Engineer: The target is a DUF503 domain-containing protein from Chloroflexota: MIVSVCKLFLILPSRSLKDKRRIVRSLTEKAASRFRISVSEVDSNDVPAAAVIGMSSVSSESRHANSIIDRAIEFIQAERPDIEMMDVERETLTGF

The starting design is an antibody Fv: VH: QVQLQQPGAELVKPGASVKLSCKASGYIFDWDAFHWVKQRPGRGLEWIGRIILYKGRAAYNEKFKSKATLQVDKPSSTAYMQLSSLTSEDSAVYYCARGSADYYNPFEYWGQGTTLTVSS VL: QAVVTQESALTTSPGETVTLTCRSSTGDLAGRYTVNWVQEKPDHLFTGLIGGTYFQTPGVPARFSGSLIGDKAALTITGGQTEDEAIYFCALTRNMIKVFGGGTKLTVL

The two are predicted to dock like this:
């Protein structure tokens, strides 16, 4: 069993936690629905202009699991080009 | 709050390299960035790139990818920009800039700039 | 590579409202770019005014506001002051890349 995971470090055009939660919820729900993956905010919850989004994909093959995460990242950037991606952390887990 | 210290001037010869510094003091946002900006008289501002203090990950303007290399030293809260193969086109004032965590603006705080002169 | 265009110069008077604009050669800004506004005063004194397109940096006077108007970003100074005489730059961000405009010289007579 292969699990591909990532964290996206995002800067948002928002100044309130309410605006941030609206943007983050929209992005996470759309990505989860389109790619059938787990997507959630995992850190920086109390910073209005910053979000850390976690994503995970499960497959029998590393290439497929990683490809789904690559496509989800591309989707997020295409959906909201006004969000700045500051960093991406990736890992592929194989020993399950 | 954030203060950015840069050397005032550097004089270098064509073909050489130079390493410009930007030391931050005050509040540090772990994954915020040092941004580097070039200003030539009458030509406005050009964004060169940025580097994240926390991870040392850089992003560059395509125009500067072969010219500039960004580095950070987290213990000293100092960012560096190395400019290589210097020509007269590299003579400019170079600024570093940073934001803060509360209301993100990547250009909130600026250094006073380093005047680089490339002269034979 | 987007070309970012600003008025080269504008003149206003104390107490008047003035709007500076910023546009991209690639079209509309909404949902596509984040806009920052920066003020340059004499002796290379740079200050960030607006981040996230709309949001004043703490300590920035309330007379400065950021918005989108049509296909342009706008910096509006409501009731301009003589100390607002400066050069104003916008910067547009898309896909982690930032591009500055040429700057607008604001004269306050």
């Amino acid at each position: 069993m292969i699990v591909s995971v990532c964290k996206l470090f995002l800067i948002l055009p928002s100044r309130s936690l309410k605006d941030k939660r609206r943007i983050v919820r929209s992005l996470t729900e759309k990505a989860a629905s389109r790619f059938r993956i787990s997507v959630s905010e995992v850190d920086s919850n109390d910073v209005p202009a910053a979000a850390v989004i976690g994503m995970s994909s499960v497959s029998s093959e590393s290439r497929h699991a990683n490809s789904i995460i690559d496509r989800a990242i591309e989707f997020i950037q295409a959906e909201r080009p006004d969000i700045e991606m500051m960093d991406v952390e990736r890992e592929t887990l194989t020993g399950f | 709050q954030v203060q950015l210290q840069q050397p005032g001037a550097e004089l270098v010869k064509p073909g050489a390299s130079v390493k410009l510094s930007c030391k931050a003091s005050g509040y540090i946002f772990d994954w915020d960035a040092f941004h580097w900006v070039k200003q030539r008289p009458g030509r406005g501002l050009e964004w060169i790139g940025r580097i994240i203090l926390y991870k040392g990950r850089a992003a560059y303007n395509e125009k500067f990818k072969s010219k500039a290399t960004l580095q950070v030293d987290k213990p000293s809260s100092t960012a560096y920009m190395q400019l290589s193969s210097l020509t007269s086109e590299d003579s400019a004032v170079y600024y570093c800039a940073r934001g803060s965590a509360d209301y993100y603006n990547p250009f909130e705080y600026w250094g006073q700039g380093t005047t680089l002169t490339v002269s034979s | 590579q987007a070309v970012v265009t600003q008025e080269s110069a504008l003149t206003t008077s104390p107490g008047e409202t003035v709007t500076l604009t910023c546009r991209s050669s690639t079209g509309d800004l909404a949902g596509r770019y984040t806009v920052n506004w920066v003020q340059e005063k004499p002796d290379h004194l740079f200050t960030g005014l607006i981040g996230g397109t709309y949001f004043q940096t703490p300590g920035v006077p309330a007379r400065f506001s950021g918005s989108l108007i049509g296909d342009k970003a706008a910096l509006t100074i409501t009731g301009g002051q003589t100390e607002d005489e400066a050069i104003y730059f916008c910067a547009l961000t898309r896909n982690m890349i930032k591009v500055f405009g040429g700057g607008t010289k604001l004269t306050v007579l």

How does it sit?

Analyst: Structures and binding effects here are predictions, not measurements. Numbering is sequential along each chain; binder residues carry VH or VL, and unprefixed residues are the target's.

VH Trp31 lies on a hydrophobic patch around Phe9, Ile11 and Ala50. Along a target strand, VH Arg50 hydrogen-bonds to the Met86 backbone, while VL Lys98, VH Arg57 and VH Lys55 form salt bridges with Glu84, Asp87 and Glu89, respectively. VL Phe55 covers the Pro13–Arg15 loop, and VL Thr34 hydrogen-bonds to the Asp82 backbone.

Engineer: With that as the template, our running best, is VH Ile52→Pro + VL Gly31→Ser predicted to be an improvement?

Analyst: No, a step backward. VH Ile52 rests against Met86 and Asp87, whereas proline makes no lasting contact. VL Ser31 only grazes the target, as glycine does. The binder repositions and loses the Asp82 hydrogen bond. Proline may reach too little of the strand, though the swaps aren't separated.

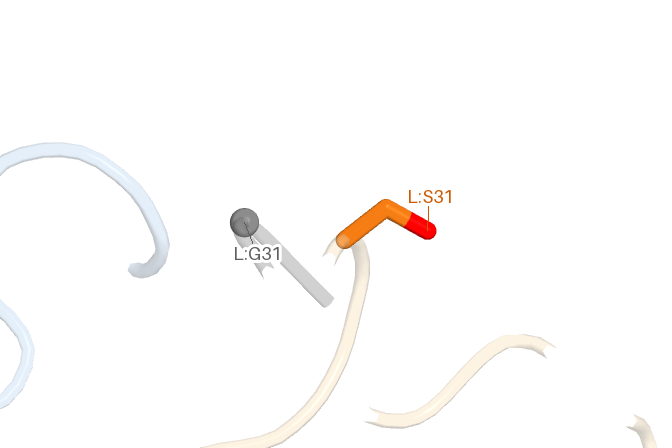
VL Gly31→Ser with the old binder laid onto the new pose, old side chain gray and new orange; target residues, blue in close-ups, are too distant to appear. In every panel, a dashed line is a polar contact in that particular model; only those that persist from model to model count as bonds in the text.

Engineer: Sort VL Gly31→Glu + VL Gly52→Phe: stronger binder, weaker binder or no change?

Analyst: No change is predicted. VL Phe52 reaches Ile11, Leu12 and Pro13, where glycine only brushes Pro13; VL Glu31 stays peripheral. Losing the Asp82 hydrogen bond and some Met86 packing may offset the new hydrophobic contact.

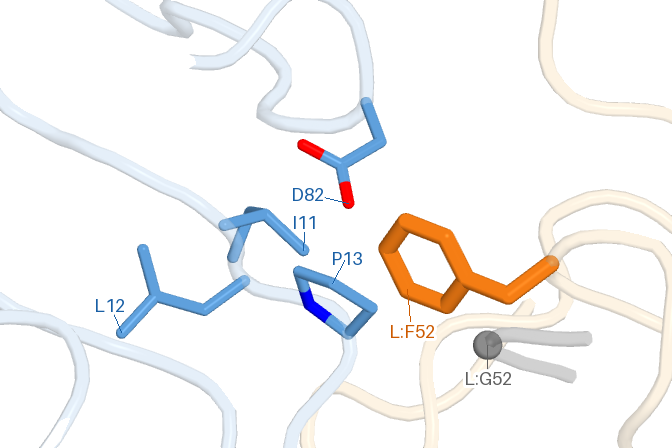
VL Gly52→Phe with target Ile11, Leu12, Pro13 and Asp82.

Engineer: How should VH Ile52→Phe + VH Tyr104→His affect complex formation?

Analyst: It is predicted to be favoured, so this becomes the template. VH Phe52 keeps isoleucine's partners, Met86 and Asp87, with a broader face to offer them. VH His104 trades tyrosine's Ile11 contact for Ala49 and a hydrogen bond to the Ser14 backbone. VH Tyr103 picks up Ile11, and VH Arg50 gains a salt bridge with Glu84. Either swap could be responsible.

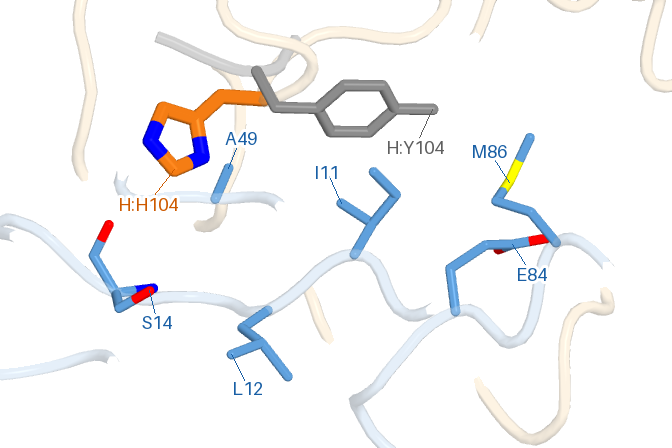
VH Tyr104→His with target Ile11, Leu12, Ser14, Ala49, Glu84 and Met86.

Engineer: Rate VH Ile28→Leu + VL Arg94→His: helps, hurts or neutral?

Analyst: It helps in the prediction, and both swaps join the template. Neither residue at VH 28 engages the target, and VL His94 meets Pro81 just as arginine does. Elsewhere, VH Trp31 gains Ala51 and VH Phe52 gains Phe9, while VH His104 loses its Ser14 bond. The swapped residues' own contacts don't explain the gain.

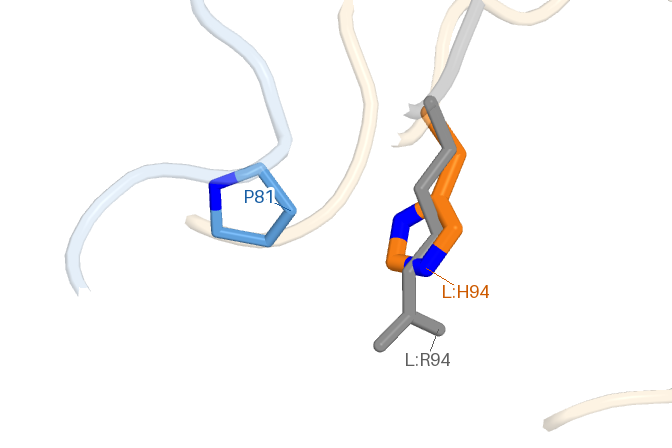
VL Arg94→His with target Pro81.

Engineer: Is VH Lys55→Arg + VH Ala101→Val expected to improve on the template?

Analyst: No, it is a step back. VH Arg55 keeps lysine's Glu89 salt bridge, adds one with Asp87 and touches Phe9. VH Val101 presses on Ile11 and Ala49, which alanine only skims. Contacts increase, so they don't account for the decline.

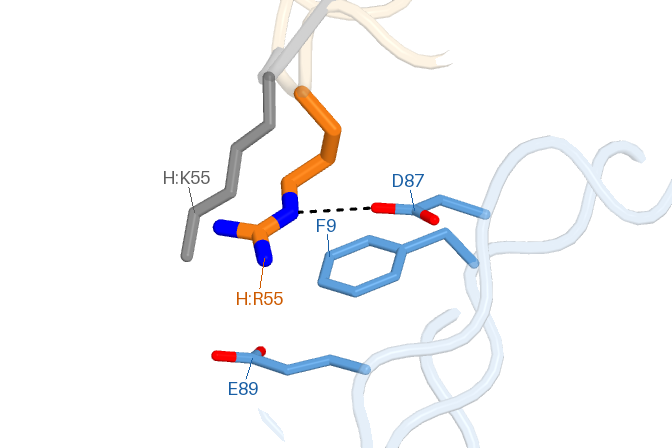
VH Lys55→Arg with target Phe9, Asp87 and Glu89.

Engineer: Where does VH Tyr54→Leu + VL Gln56→Arg fall: stronger, weaker or unchanged?

Analyst: A much weaker binder, as modelled. VH Leu54 still touches Phe9, but without tyrosine's aromatic ring, and VH Trp31 loses Ala51. VL 56 stays clear of the target before and after. Phe9 may prefer an aromatic partner, although the arginine could act indirectly.

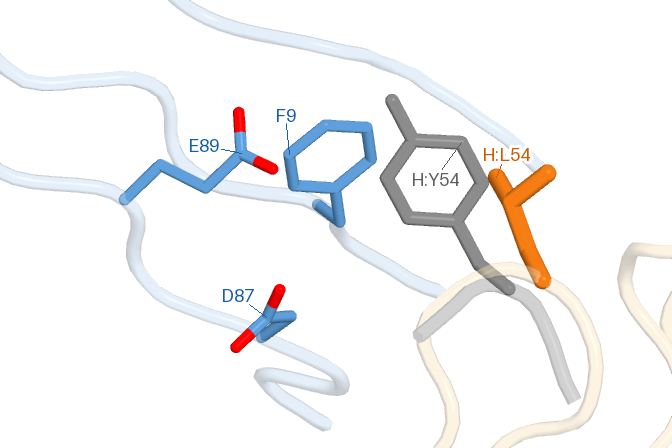
VH Tyr54→Leu with target Phe9, Asp87 and Glu89.

Engineer: What does VH Lys55→Arg + VL Gln56→Arg do to complex formation?

Analyst: It is predicted to be disfavoured. VH Arg55 again bridges both Asp87 and Glu89, but loses lysine's packing against Glu89. VL Arg56 finds no partner, and VH Trp31 loses Ala51. Since VH Arg57 already pairs with Asp87, a second arginine there may add little.

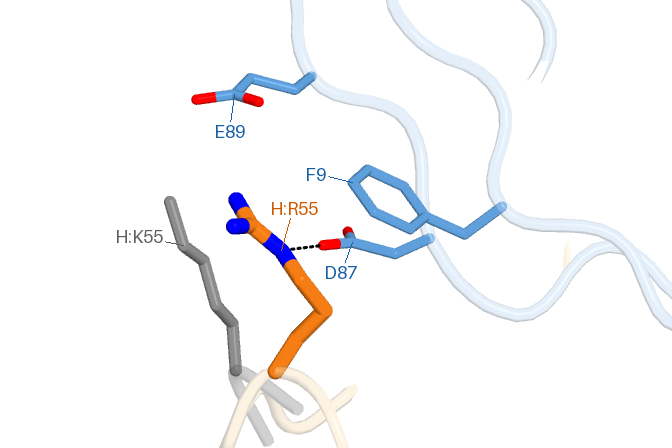
VH Lys55→Arg with target Phe9, Asp87 and Glu89.

Engineer: Does VH Ala101→Val + VL Thr34→Ile help, hurt or do neither?

Analyst: It is predicted to hurt badly. VH Val101 firms up contact with Ile11. VL Ile34, lacking threonine's hydroxyl, loses the Asp82 hydrogen bond and puts a hydrocarbon against acidic Asp82 and Glu84, plausibly a poor match. VH Arg50 also loses a hydrogen bond to the Met85 backbone.

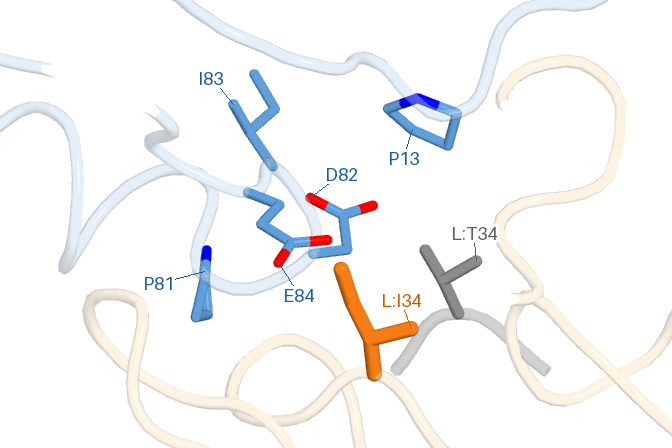
VL Thr34→Ile with target Pro13, Pro81, Asp82, Ile83 and Glu84.

Engineer: Would VH Lys55→Arg + VL Gly31→Asp beat the template?

Analyst: No, the prediction is a large step backward. VH Arg55 repeats its double salt bridge, and VL Asp31 just brushes Pro81. Repulsion from nearby Asp82 is conceivable, but glutamate at VL 31 appears in a neutral trial, so the cause is unclear. Every variant carrying VH Arg55 so far falls behind, always alongside another swap.

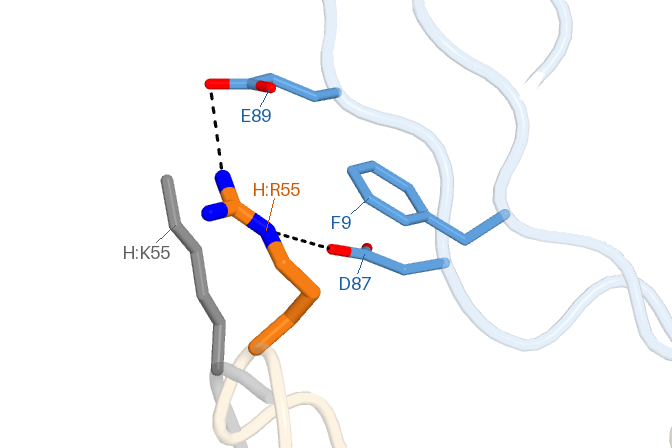
VH Lys55→Arg with target Phe9, Asp87 and Glu89.

Engineer: Stronger, weaker or the same for VL Arg32→Tyr + VL Lys98→Gln?

Analyst: Predicted to be far weaker, with no reliable placement from which to read new contacts. In the template, VL Lys98 pairs with Glu84 and VL Arg32 hovers near Pro81 and Asp82. Removing both positive charges probably costs attraction to this acidic stretch.

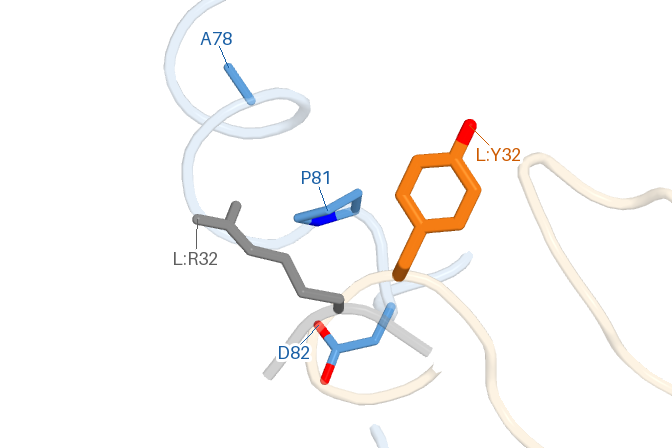
VL Arg32→Tyr with target Ala78, Pro81 and Asp82.

Engineer: Predict complex formation with VH His104→Phe + VL Asn95→Pro.

Analyst: Strongly disfavoured, by the prediction. VH His104 spans Ile11, Leu12 and Pro13; phenylalanine keeps only Pro13. VL Asn95 makes a backbone hydrogen bond with Pro81, whereas proline, which has no amide hydrogen to donate, bonds with Met85 and touches Gln77, Pro81 and Ile83. The binder moves, and VH Trp31 loses Phe9, Ala50 and Ala51, which may outweigh the new contacts.

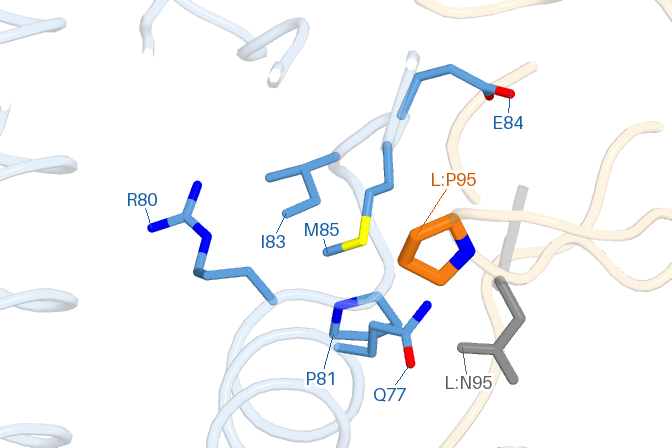
VL Asn95→Pro with target Gln77, Pro81, Ile83 and Met85.

Engineer: How does VH Arg57→Asn + VL Tyr54→Phe rate?

Analyst: It hurts considerably in the model. VH Asn57 gives up the Asp87 salt bridge and hydrogen-bonds to the Met86 backbone, which VH Arg50 releases. VH Lys55 picks up Asp87, apparently without compensating. VL 54 is out of contact either way, so the lost arginine is the likelier cause.

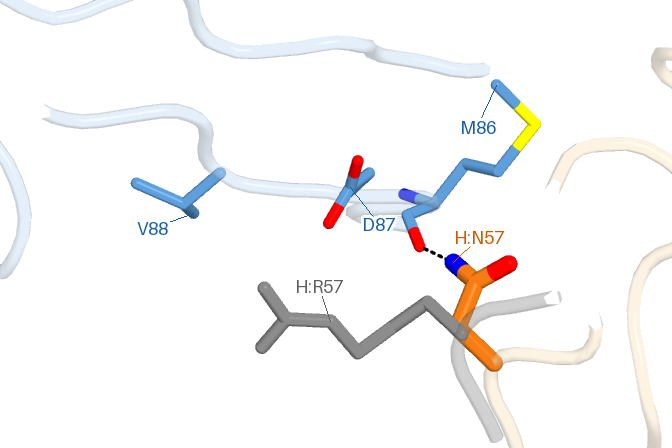
VH Arg57→Asn with target Met86, Asp87 and Val88.

Engineer: Is VH Lys55→Tyr + VL Phe55→Glu an improvement?

Analyst: No, it is predicted to be far worse, and the binder cannot be placed with confidence. The swaps remove both the charge that pairs with Glu89 and the ring covering Pro13 to Arg15. Either loss could matter, and nearby Arg15 doesn't appear to rescue the glutamate.

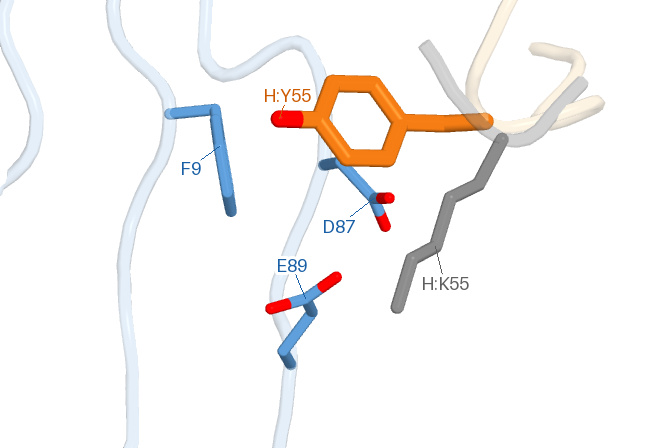
VH Lys55→Tyr laid onto the template's pose, with target Phe9, Asp87 and Glu89.

Engineer: Which bin for VH Phe52→Met + VL Thr34→Val: stronger, weaker or no change?

Analyst: Much weaker, as computed. VH Phe52 spans Phe9, Met86 and Asp87, but flexible methionine holds only Met86. VL Val34 has threonine's shape without its hydroxyl and loses the Asp82 bond, as isoleucine does. The binder slides, and Glu89's salt bridge passes from VH Lys55 to VH Arg57. Both swaps plausibly contribute.

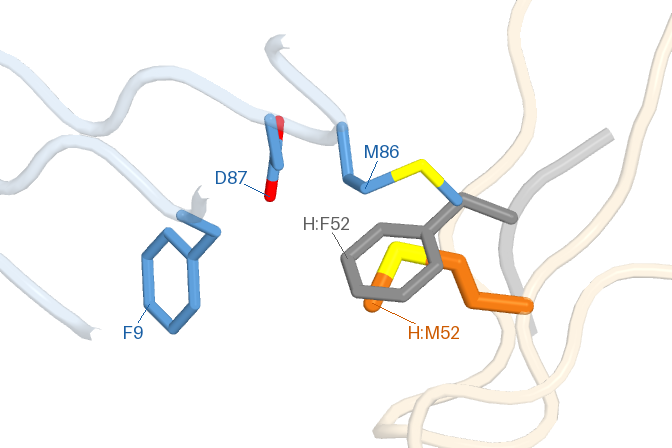
VH Phe52→Met with target Phe9, Met86 and Asp87.

Engineer: What is the effect of VH Asp102→Ser + VL Phe55→Arg on complex formation?

Analyst: It is predicted to be disfavoured. VH 102 is marginal with either residue. VL Arg55 merely skims Pro13 and Asp82, abandoning phenylalanine's hold on Pro13 to Arg15. The binder reorients and loses hydrogen bonds to Met85 and Asp82. With the glutamate trial, this suggests the loop prefers a ring to either charge.

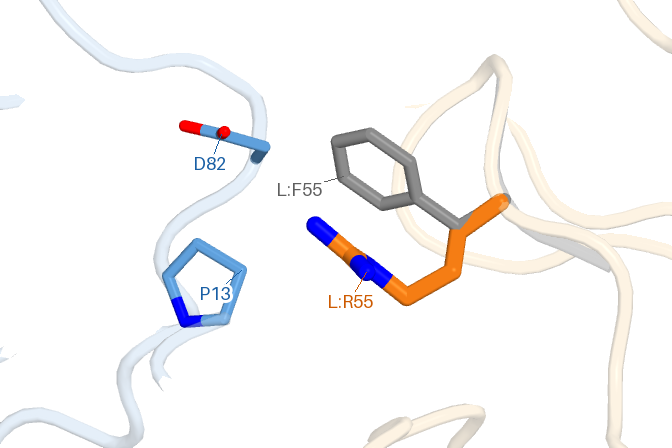
VL Phe55→Arg with the old binder laid onto the new pose, showing target Pro13 and Asp82.

Engineer: Which design comes out best overall?

Analyst: The one carrying VH Ile28→Leu + VH Ile52→Phe + VH Tyr104→His + VL Arg94→His. It is predicted to bind far better than the start, with a confidently modelled interface.

Its sequence is: VH: QVQLQQPGAELVKPGASVKLSCKASGYLFDWDAFHWVKQRPGRGLEWIGRIFLYKGRAAYNEKFKSKATLQVDKPSSTAYMQLSSLTSEDSAVYYCARGSADYHNPFEYWGQGTTLTVSS VL: QAVVTQESALTTSPGETVTLTCRSSTGDLAGRYTVNWVQEKPDHLFTGLIGGTYFQTPGVPARFSGSLIGDKAALTITGGQTEDEAIYFCALTHNMIKVFGGGTKLTVL

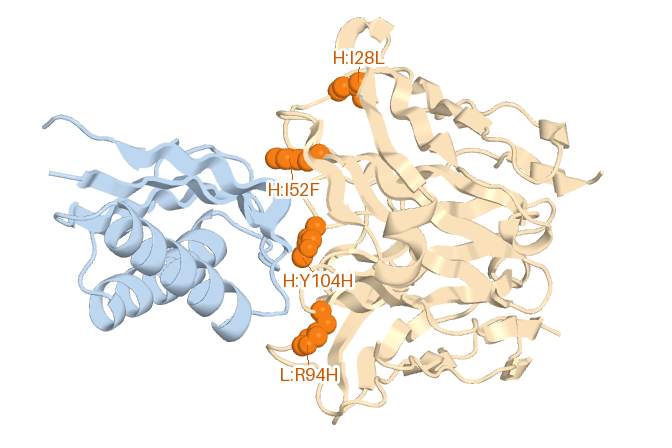
The whole final complex, target pale blue and binder pale orange, with side chains that differ from the start as orange spheres.

Engineer: What does this target want from a binder?

Analyst: Swaps come in pairs, so individual preferences are inferences. The predictions favor aromatic cover for the hydrophobic patch: VH Trp31 across Phe9, Ile11 and Ala50–Val52, VH Phe52 between Phe9 and Met86, and VH Tyr54 against Phe9. The Ile11–Arg15 stretch suits VH His104 and VL Phe55, while VL His94 sits by Pro81.

They favor positive partners for the acidic strand: VL Lys98 for Glu84, VH Arg57 for Asp87 and VH Lys55 for Glu89. Exposed target backbone suits hydrogen bonds from VH Arg50 to Met85 and Met86, VL Thr34 to Asp82, and VL Asn95 to Pro81.

The predictions argue against neutralizing those charges, making VL 34 hydrophobic, charging VL 55, or putting proline at VH 52 or VL 95. Extra contacts from VH Arg55 or VH Val101 bring no predicted gain in the pairs tried.